Client: My target is pseudoazurin, a bacterial copper protein that carries electrons. Its sequence is: MKKLALTLLITLFALTAFSEEHTVKMLNAGKEGMMVFEPAVLSIKKGDTVKFIATDMSHNSSSVEGMIPDGAEPWIGGLSQNVEVTLTKEGVYVYQCTPHNMMAMIGVIKVESSANLMQVKQKAESYKKTFLMNQERLDNYLSQI

My starting design is a 94-residue minibinder: QLNFAEEFALSLSDKEMRRFNRLAIKALKKHGSPAARKLAKILEKNSGSAEAMRKALIRAVRKARRIIGDPEKFEDFLGAFFTGLYEEAKKEAQ

Structure prediction before any mutation:
């Protein structure tokens, strides 16, 4: 009986250790300035969930085309809505608040590895041209992963 | 809301304000709603200097709020406008 109970406990513990939840706030103003995700740079494990919280209204979270791993599912969150994404493909994901792209309201998630970082940096050169302000944010974030 | 628009307009350099104004007019014209068309005219008529553009932006936001009335519809309008602004910036970046 004790041997069976210990086996069930270890099995239950192993199941709960497979994934984590990470919270990212969508803010009008934060530590870095206006129009920020906090944290803006996140390293997670394969299968973890990221919860984007509409702390302030008029923001969303959407993955940036061409700046996520091949075969990864893109996401487009609704305006002023909390959004959860579970990321199962390894690599670097760049996302944005689409209405606030020009203010470089962006973030970067690394899932396990940065194998596609070169491709992301190449796309970043044209993507950064959409920014009106905070031109250095993306390069700074990509340097941290 | 209105405080954000004022703070945003004041945070832009003259060069940034001119770029924003140019792209905003394009995005509003493409949106095409009665509110968007009226706002485009406000911005167009007041493009003589960056200072004029800042004042016009603040007035345009106030006007849109009054025309639309409903807070939820006003939020939807702003979302569509800024998304359109991003689309114009993408075209320019190519």
């Amino acid at each position: 009986m004790k041997k069976l109970a210990l086996t069930l406990l270890i099995t239950l513990f192993a199941l709960t250790a497979f994934s984590e939840e990470h919270t990212v706030k969508m803010l009008n103003a934060g530590k870095e300035g206006m129009m920020v995700f906090e944290p803006a740079v996140l390293s997670i494990k394969k299968g973890d969930t990221v919860k984007f919280i509409a702390t302030d209204m008029s923001h969303n979270s959407s993955s940036v085309e061409g700046m996520i791993p091949d075969g990864a599912e893109p996401w487009i969150g609704g305006l002023s809505q909390n959004v959860e994404v579970t990321l199962t493909k390894e690599g670097v994901y760049v996302y944005q608040c689409t209405p606030h792209n020009m203010m470089a309201m962006i973030g970067v998630i690394k899932v396990e590895s940065s194998a596609n970082l070169m491709q992301v940096k190449q796309k970043a050169e044209s993507y950064k041209k959409t920014f009106l302000m905070n031109q250095e944010r993306l390069d700074n974030y990509l340097s941290q992963i | 809301q209105l405080n954000f628009a004022e703070e945003f307009a004041l945070s832009l350099s003259d060069k940034e304000m001119r770029r924003f104004n140019r792209l905003a007019i394009k995005a509003l014209k493409k949106h095409g709603s009665p509110a968007a068309r009226k706002l485009a005219k406000i911005l167009e008529k007041n493009s003589g200097s960056a200072e004029a553009m800042r004042k016009a932006l603040i007035r345009a936001v106030r006007k849109a709020r009054r025309i639309i009335g409903d807070p939820e519809k006003f939020e939807d309008f702003l979302g569509a406008f800024f998304t359109g602004l991003y689309e114009e910036a993408k075209k320019e970046a190519q």

Where does it sit?

Consultant: Mostly on target loops bearing Met35, Pro99, Met102, Met103 and Leu132, and on a helix bearing Lys129 and Thr130. The structures are modelled, so read every effect on binding as a prediction.

Client: In the binder's first helix, Phe4 rests on target Met35 and Met103. Tighter or looser binding after Phe4Trp?

Consultant: Neither, really, in the prediction. Tryptophan keeps Met35 but trades Met103 for target His100, perhaps an even exchange. The starting sequence remains the working design.

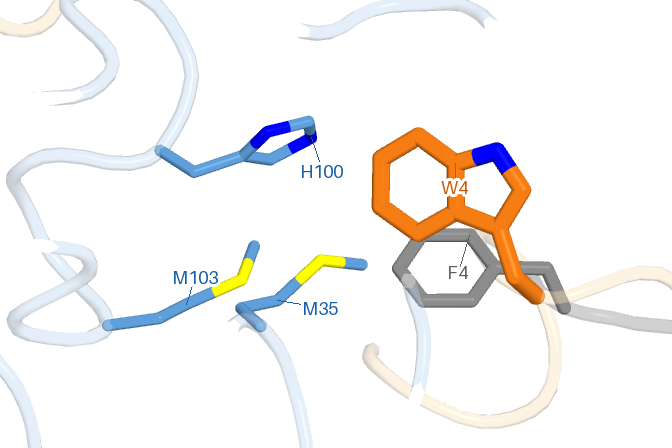
Phe4Trp beside target Met35, His100 and Met103, with the old side chain gray, the new one orange and target residues blue. Dashes in these pictures mark polar contacts in a single prediction; the discussion ignores those that don't recur across predictions.

Client: Ser11, in the same helix, grazes target Met133. Is Ser11Gln a good idea or a bad one?

Consultant: A good one: predicted affinity rises. Glutamine settles against Met133, probably thanks to its longer reach, and joins the working design.

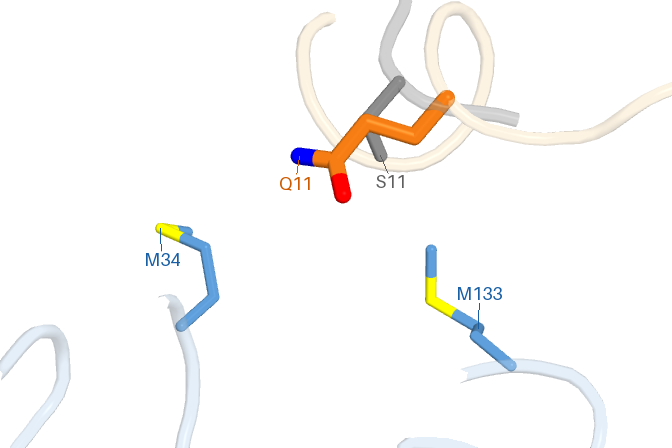
Ser11Gln beside target Met34 and Met133.

Client: Binder Glu16, in helix 2, touches target Leu132, while Tyr86, in helix 5, lies against target Gln96, Thr98, Asn101 and Thr130. How would you classify Glu16Met/Tyr86Gln?

Consultant: Strongly affinity-reducing, as modelled. No reliable placement of the binder emerges. Losing the broad tyrosine ring is a plausible cause, but this step cannot separate the edits.

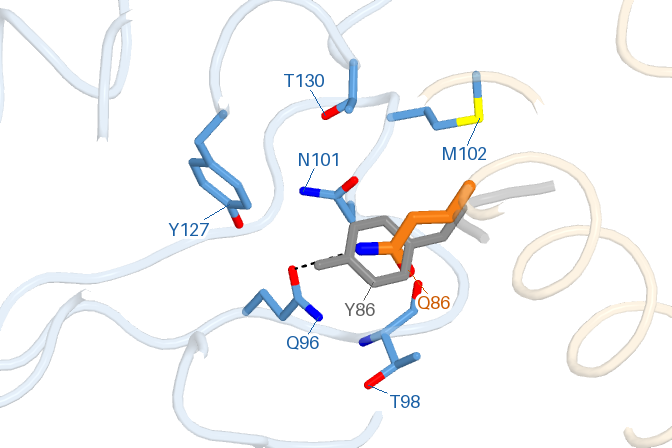
Tyr86Gln with target Gln96, Thr98, Asn101 and Thr130.

Client: Binder Phe4 still meets target Met35 and Met103. True or false: with Phe4Trp, the binder no longer binds as well as the working design.

Consultant: False; it is predicted to bind far better, and Trp4 stays. The larger ring covers target Met35, His100 and Met103 together, while binder Glu72 and Glu75 reach target Met57. Only Gln11 distinguishes this from the earlier Phe4Trp step, so context seems to matter, though the contacts don't show how.

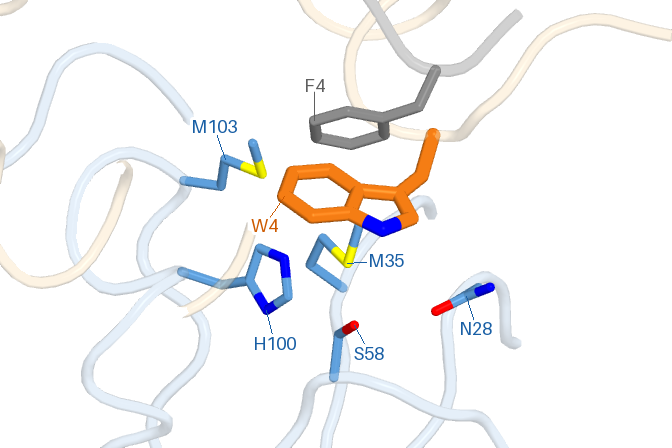
Phe4Trp among target Asn28, Met35, Ser58, His100 and Met103.

Client: In binder helix 5, Glu72 now touches target Met57, and Tyr86 covers its patch around target Thr98. Does Glu72Asn/Tyr86Arg enhance binding?

Consultant: No, computed binding falls sharply, with no dependable pose. Flexible, charged arginine may be a poor substitute for an aromatic ring, although Glu72Asn could contribute.

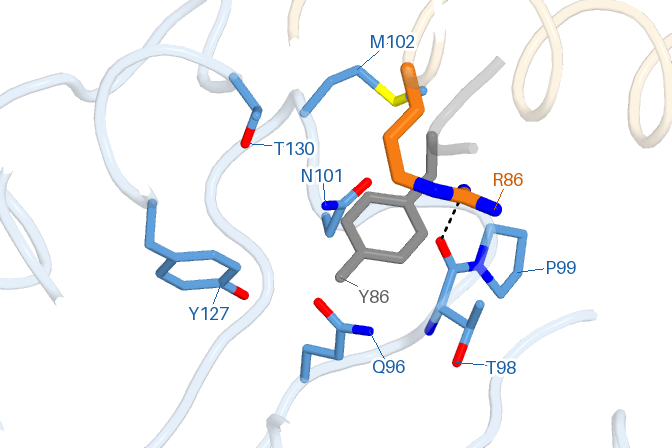
Tyr86Arg with target Gln96, Thr98, Asn101 and Thr130.

Client: Binder Trp4 spans target Met35, His100 and Met103; Phe82, in helix 5, contacts target Pro99 and Met103. What's the verdict on Trp4Asn/Phe82Ile?

Consultant: Unfavorable: much weaker predicted binding. The model cannot place the binder confidently. Removing both rings probably strips nonpolar cover from around Met103.

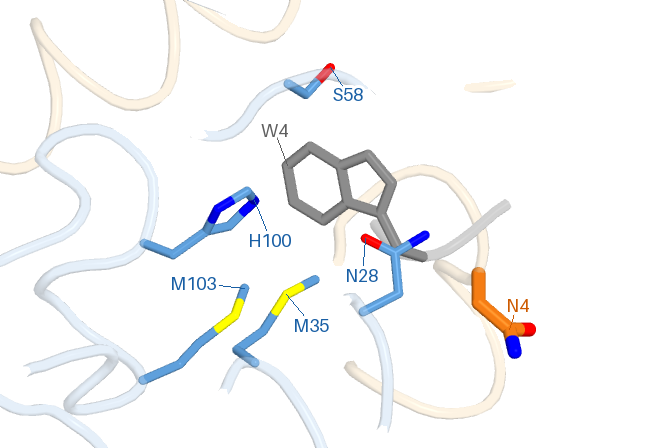
Trp4Asn, laid onto the earlier design's pose, near target Met35, His100 and Met103.

Client: Starting from those same Trp4 contacts, is binding tighter or looser after Trp4Ser alone?

Consultant: Far looser, by prediction. Serine makes no lasting contact, target Met57 loses both binder glutamates, and binder Arg19 slips off target Leu132. A large ring here appears to steady the wider interface.

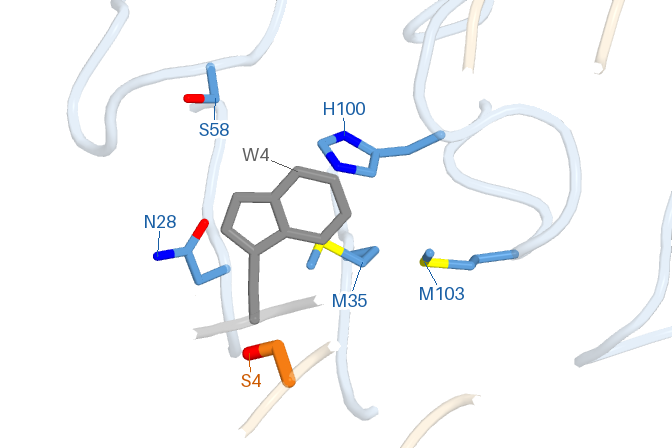
Trp4Ser with target Met35, His100 and Met103.

Client: Binder Gly79, in helix 5, just brushes the target's Leu79 and Pro99. Gly79Trp: good idea or bad?

Consultant: Bad; modelled binding drops steeply. Tryptophan presses on both and on target Asn60, and binder Tyr86 gains target Tyr127. However, the Met57 contacts disappear and binder Phe82 leaves target Met103. The bulk may lever the helix out of position.

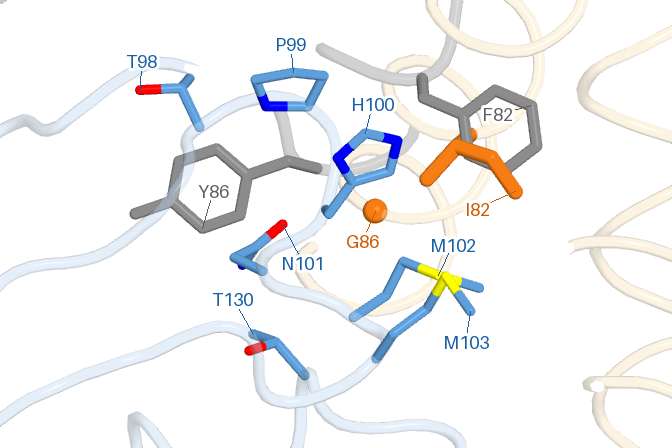
Phe82Ile/Tyr86Gly with target Thr98, Pro99, Asn101, Met103 and Thr130.

Client: Before leaving that helix, take the step that precedes Gly79Trp, on the same working design. Binder Phe82 touches target Pro99 and Met103, and Tyr86 touches target Gln96, Thr98, Asn101 and Thr130. How would you classify Phe82Ile/Tyr86Gly?

Consultant: Strongly affinity-reducing in the prediction, with no trustworthy pose. Two rings go, and glycine may also loosen the helix; neither edit can be blamed alone.

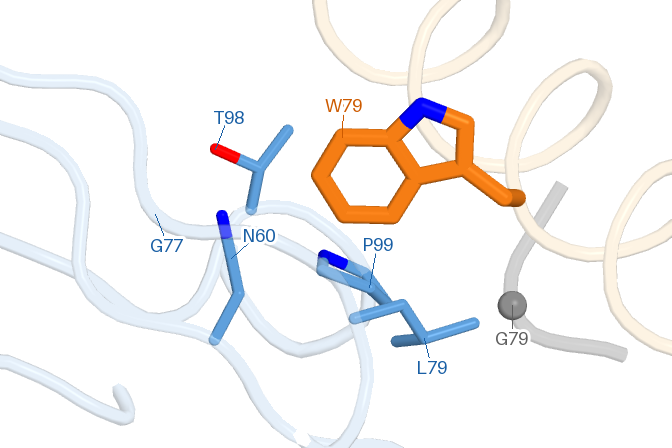
Gly79Trp beside target Asn60, Leu79 and Pro99.

Client: Thr83, also in binder helix 5, rests on target Thr98. True or false: Thr83Leu weakens binding.

Consultant: False; it is expected to bind about as well. Leucine adds target Pro99, but gains elsewhere come with losses, including binder Glu75's hydrogen bond to target Ser58. These may cancel out, and Thr83 stays.

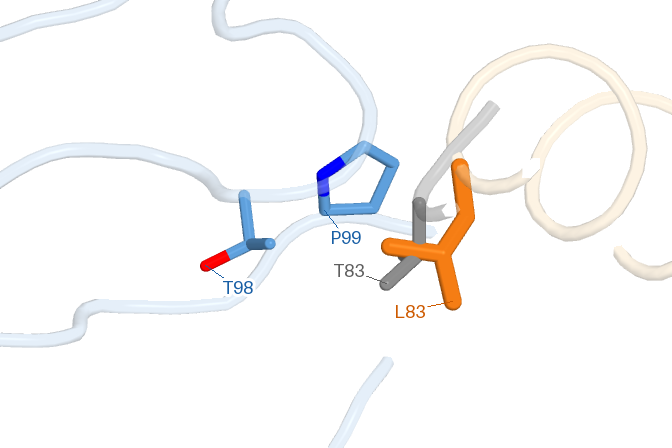
Thr83Leu beside target Thr98 and Pro99.

Client: Binder Glu16 touches target Leu132, and Gly79 skims target Leu79 and Pro99. Does Glu16Arg/Gly79Asp enhance binding?

Consultant: Yes, predicted binding improves, and both edits carry forward. Arg16 keeps Leu132 and hydrogen-bonds to target Gln135, Asp79 hydrogen-bonds to target Ser58, and binder Phe8 gains target Met102 and Leu132. Together these seem to outweigh losing the Met57 contacts and binder Arg19's bond to the target Phe131 backbone. Either edit could be responsible.

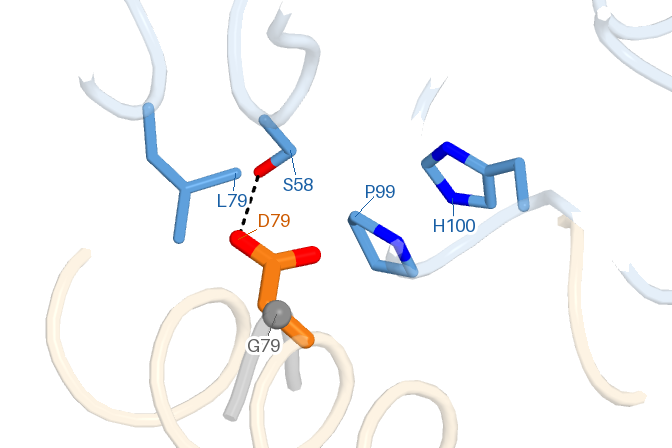
Gly79Asp beside target Ser58, Leu79, Pro99 and His100.

Client: Arg19, in binder helix 2, hydrogen-bonds to the backbone of target Lys129 and leans on target Leu132. What's the verdict on Arg19Gln?

Consultant: Indifferent: no real computed change. Glutamine keeps Leu132, while that backbone bond and Arg16's bond to target Gln135 vanish, suggesting neither is essential. The working design keeps Arg19.

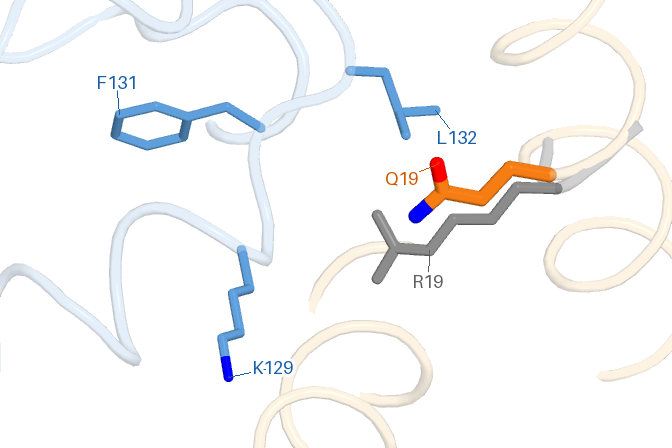
Arg19Gln with target Lys129, Phe131 and Leu132.

Client: Phe8, in binder helix 1, nestles among target Met102, Met103, Leu132 and Met133; Lys90, in helix 5, hardly reaches target Thr130. Tighter or looser after Phe8Leu/Lys90His?

Consultant: Much looser, as modelled. Leu8 loses Leu132, binder Phe82 loses Met103, and His90 remains marginal. Leucine may underfill this hydrophobic patch, though its effect isn't isolated.

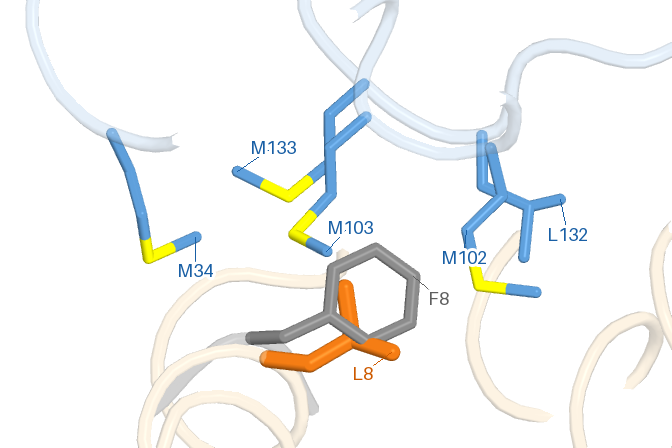
Phe8Leu among target Met102, Met103, Leu132 and Met133.

Client: Ala89, in binder helix 5, sits against target Thr130. Is Ala89Lys a good idea or a bad one?

Consultant: A bad one; expected affinity drops a long way. Lysine adds target Met102 and Leu132 and bonds to the target Lys129 backbone, while binder Arg16 and Arg19 lose their hydrogen bonds. Placing a long, charged side chain among nonpolar ones probably costs more than the contacts return.

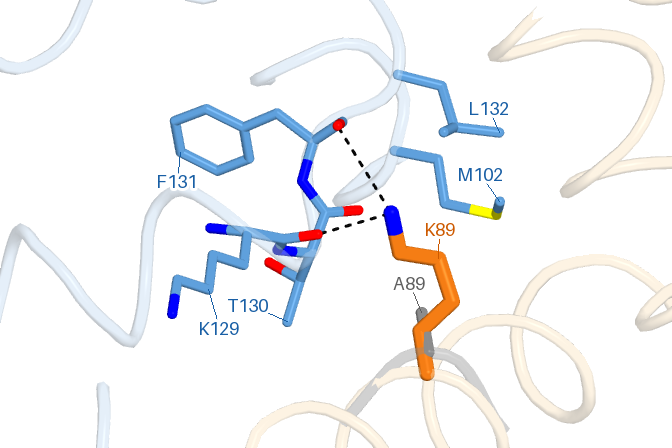
Ala89Lys beside target Met102, Lys129, Thr130 and Leu132.

Client: Binder Asp79 hydrogen-bonds to target Ser58. How would you classify Asp79Tyr?

Consultant: Strongly affinity-reducing, by prediction. Tyrosine lies on target Leu79 and Pro99, leaving Ser58 to binder Glu75. As with tryptophan here, binder Phe82 loses target Met103, again suggesting too much bulk.

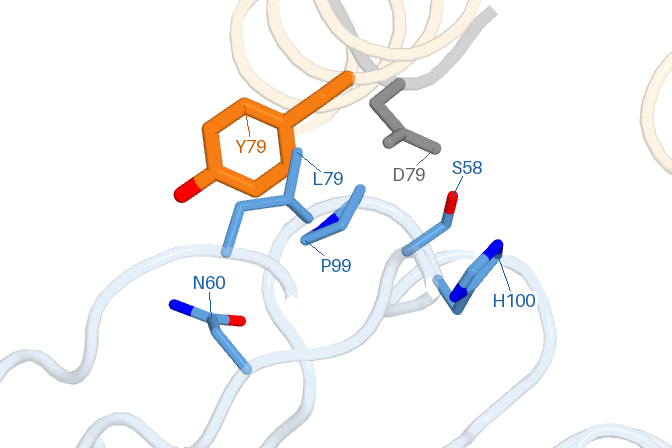
Asp79Tyr with target Ser58, Leu79 and Pro99.

Client: Lys15, in binder helix 2, has no consistent target contact. True or false: Lys15Glu weakens binding.

Consultant: False; modelled binding holds steady. Glutamate finds no partner either, which probably explains why reversing the charge matters little. Lys15 stays.

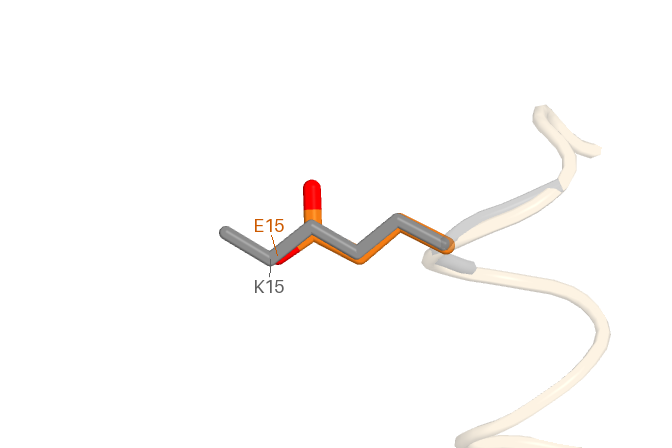
Lys15Glu, with no target residue close enough to draw.

Client: Leu85, in binder helix 5, contacts target Met102. Does Leu85Ala enhance binding?

Consultant: Yes, computed binding improves, and the edit is kept. Alanine still touches Met102, which binder Phe20 now reaches too. Binder Glu75 and Tyr86 gain hydrogen bonds to target Ser58 and Gln96, respectively, although Phe8 loses some packing and Arg16 its hydrogen bond. The smaller side chain may let the helix seat better.

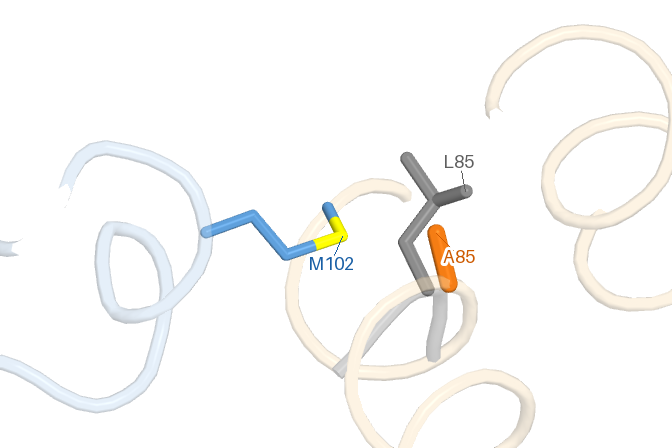
Leu85Ala beside target Met102.

Client: Which design comes out best overall?

Consultant: The one carrying Phe4Trp/Ser11Gln/Glu16Arg/Gly79Asp/Leu85Ala. It is predicted to bind far better than the start, with a confidently modelled interface: QLNWAEEFALQLSDKRMRRFNRLAIKALKKHGSPAARKLAKILEKNSGSAEAMRKALIRAVRKARRIIGDPEKFEDFLDAFFTGAYEEAKKEAQ

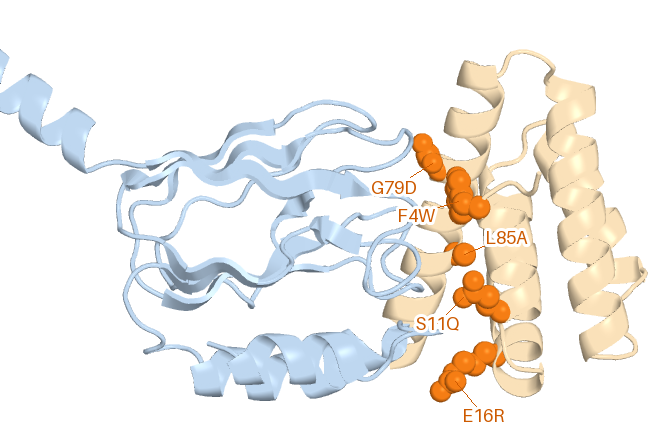
The final complex, with the target pale blue, the binder pale orange and side chains that differ from the start as orange spheres.

Client: So what does this target want from a binder?

Consultant: The predictions favor aromatic cover over its methionine-rich loops. The clearest case is binder Trp4, on target Met35, His100 and Met103, in combination with Gln11. Binder Phe8, Phe82 and Tyr86 also look worth keeping, though that evidence comes from paired edits.

Along binder helix 5, they favor compact side chains between the rings: alanine at 85 and 89, and Asp79 facing target Ser58, whose gain comes jointly with Arg16. Binder positions 15, 19 and 83 tolerate the substitutions tried. They disfavor a small polar residue at 4, a big ring at 79 and lysine at 89, even where the new side chain touches more of the target.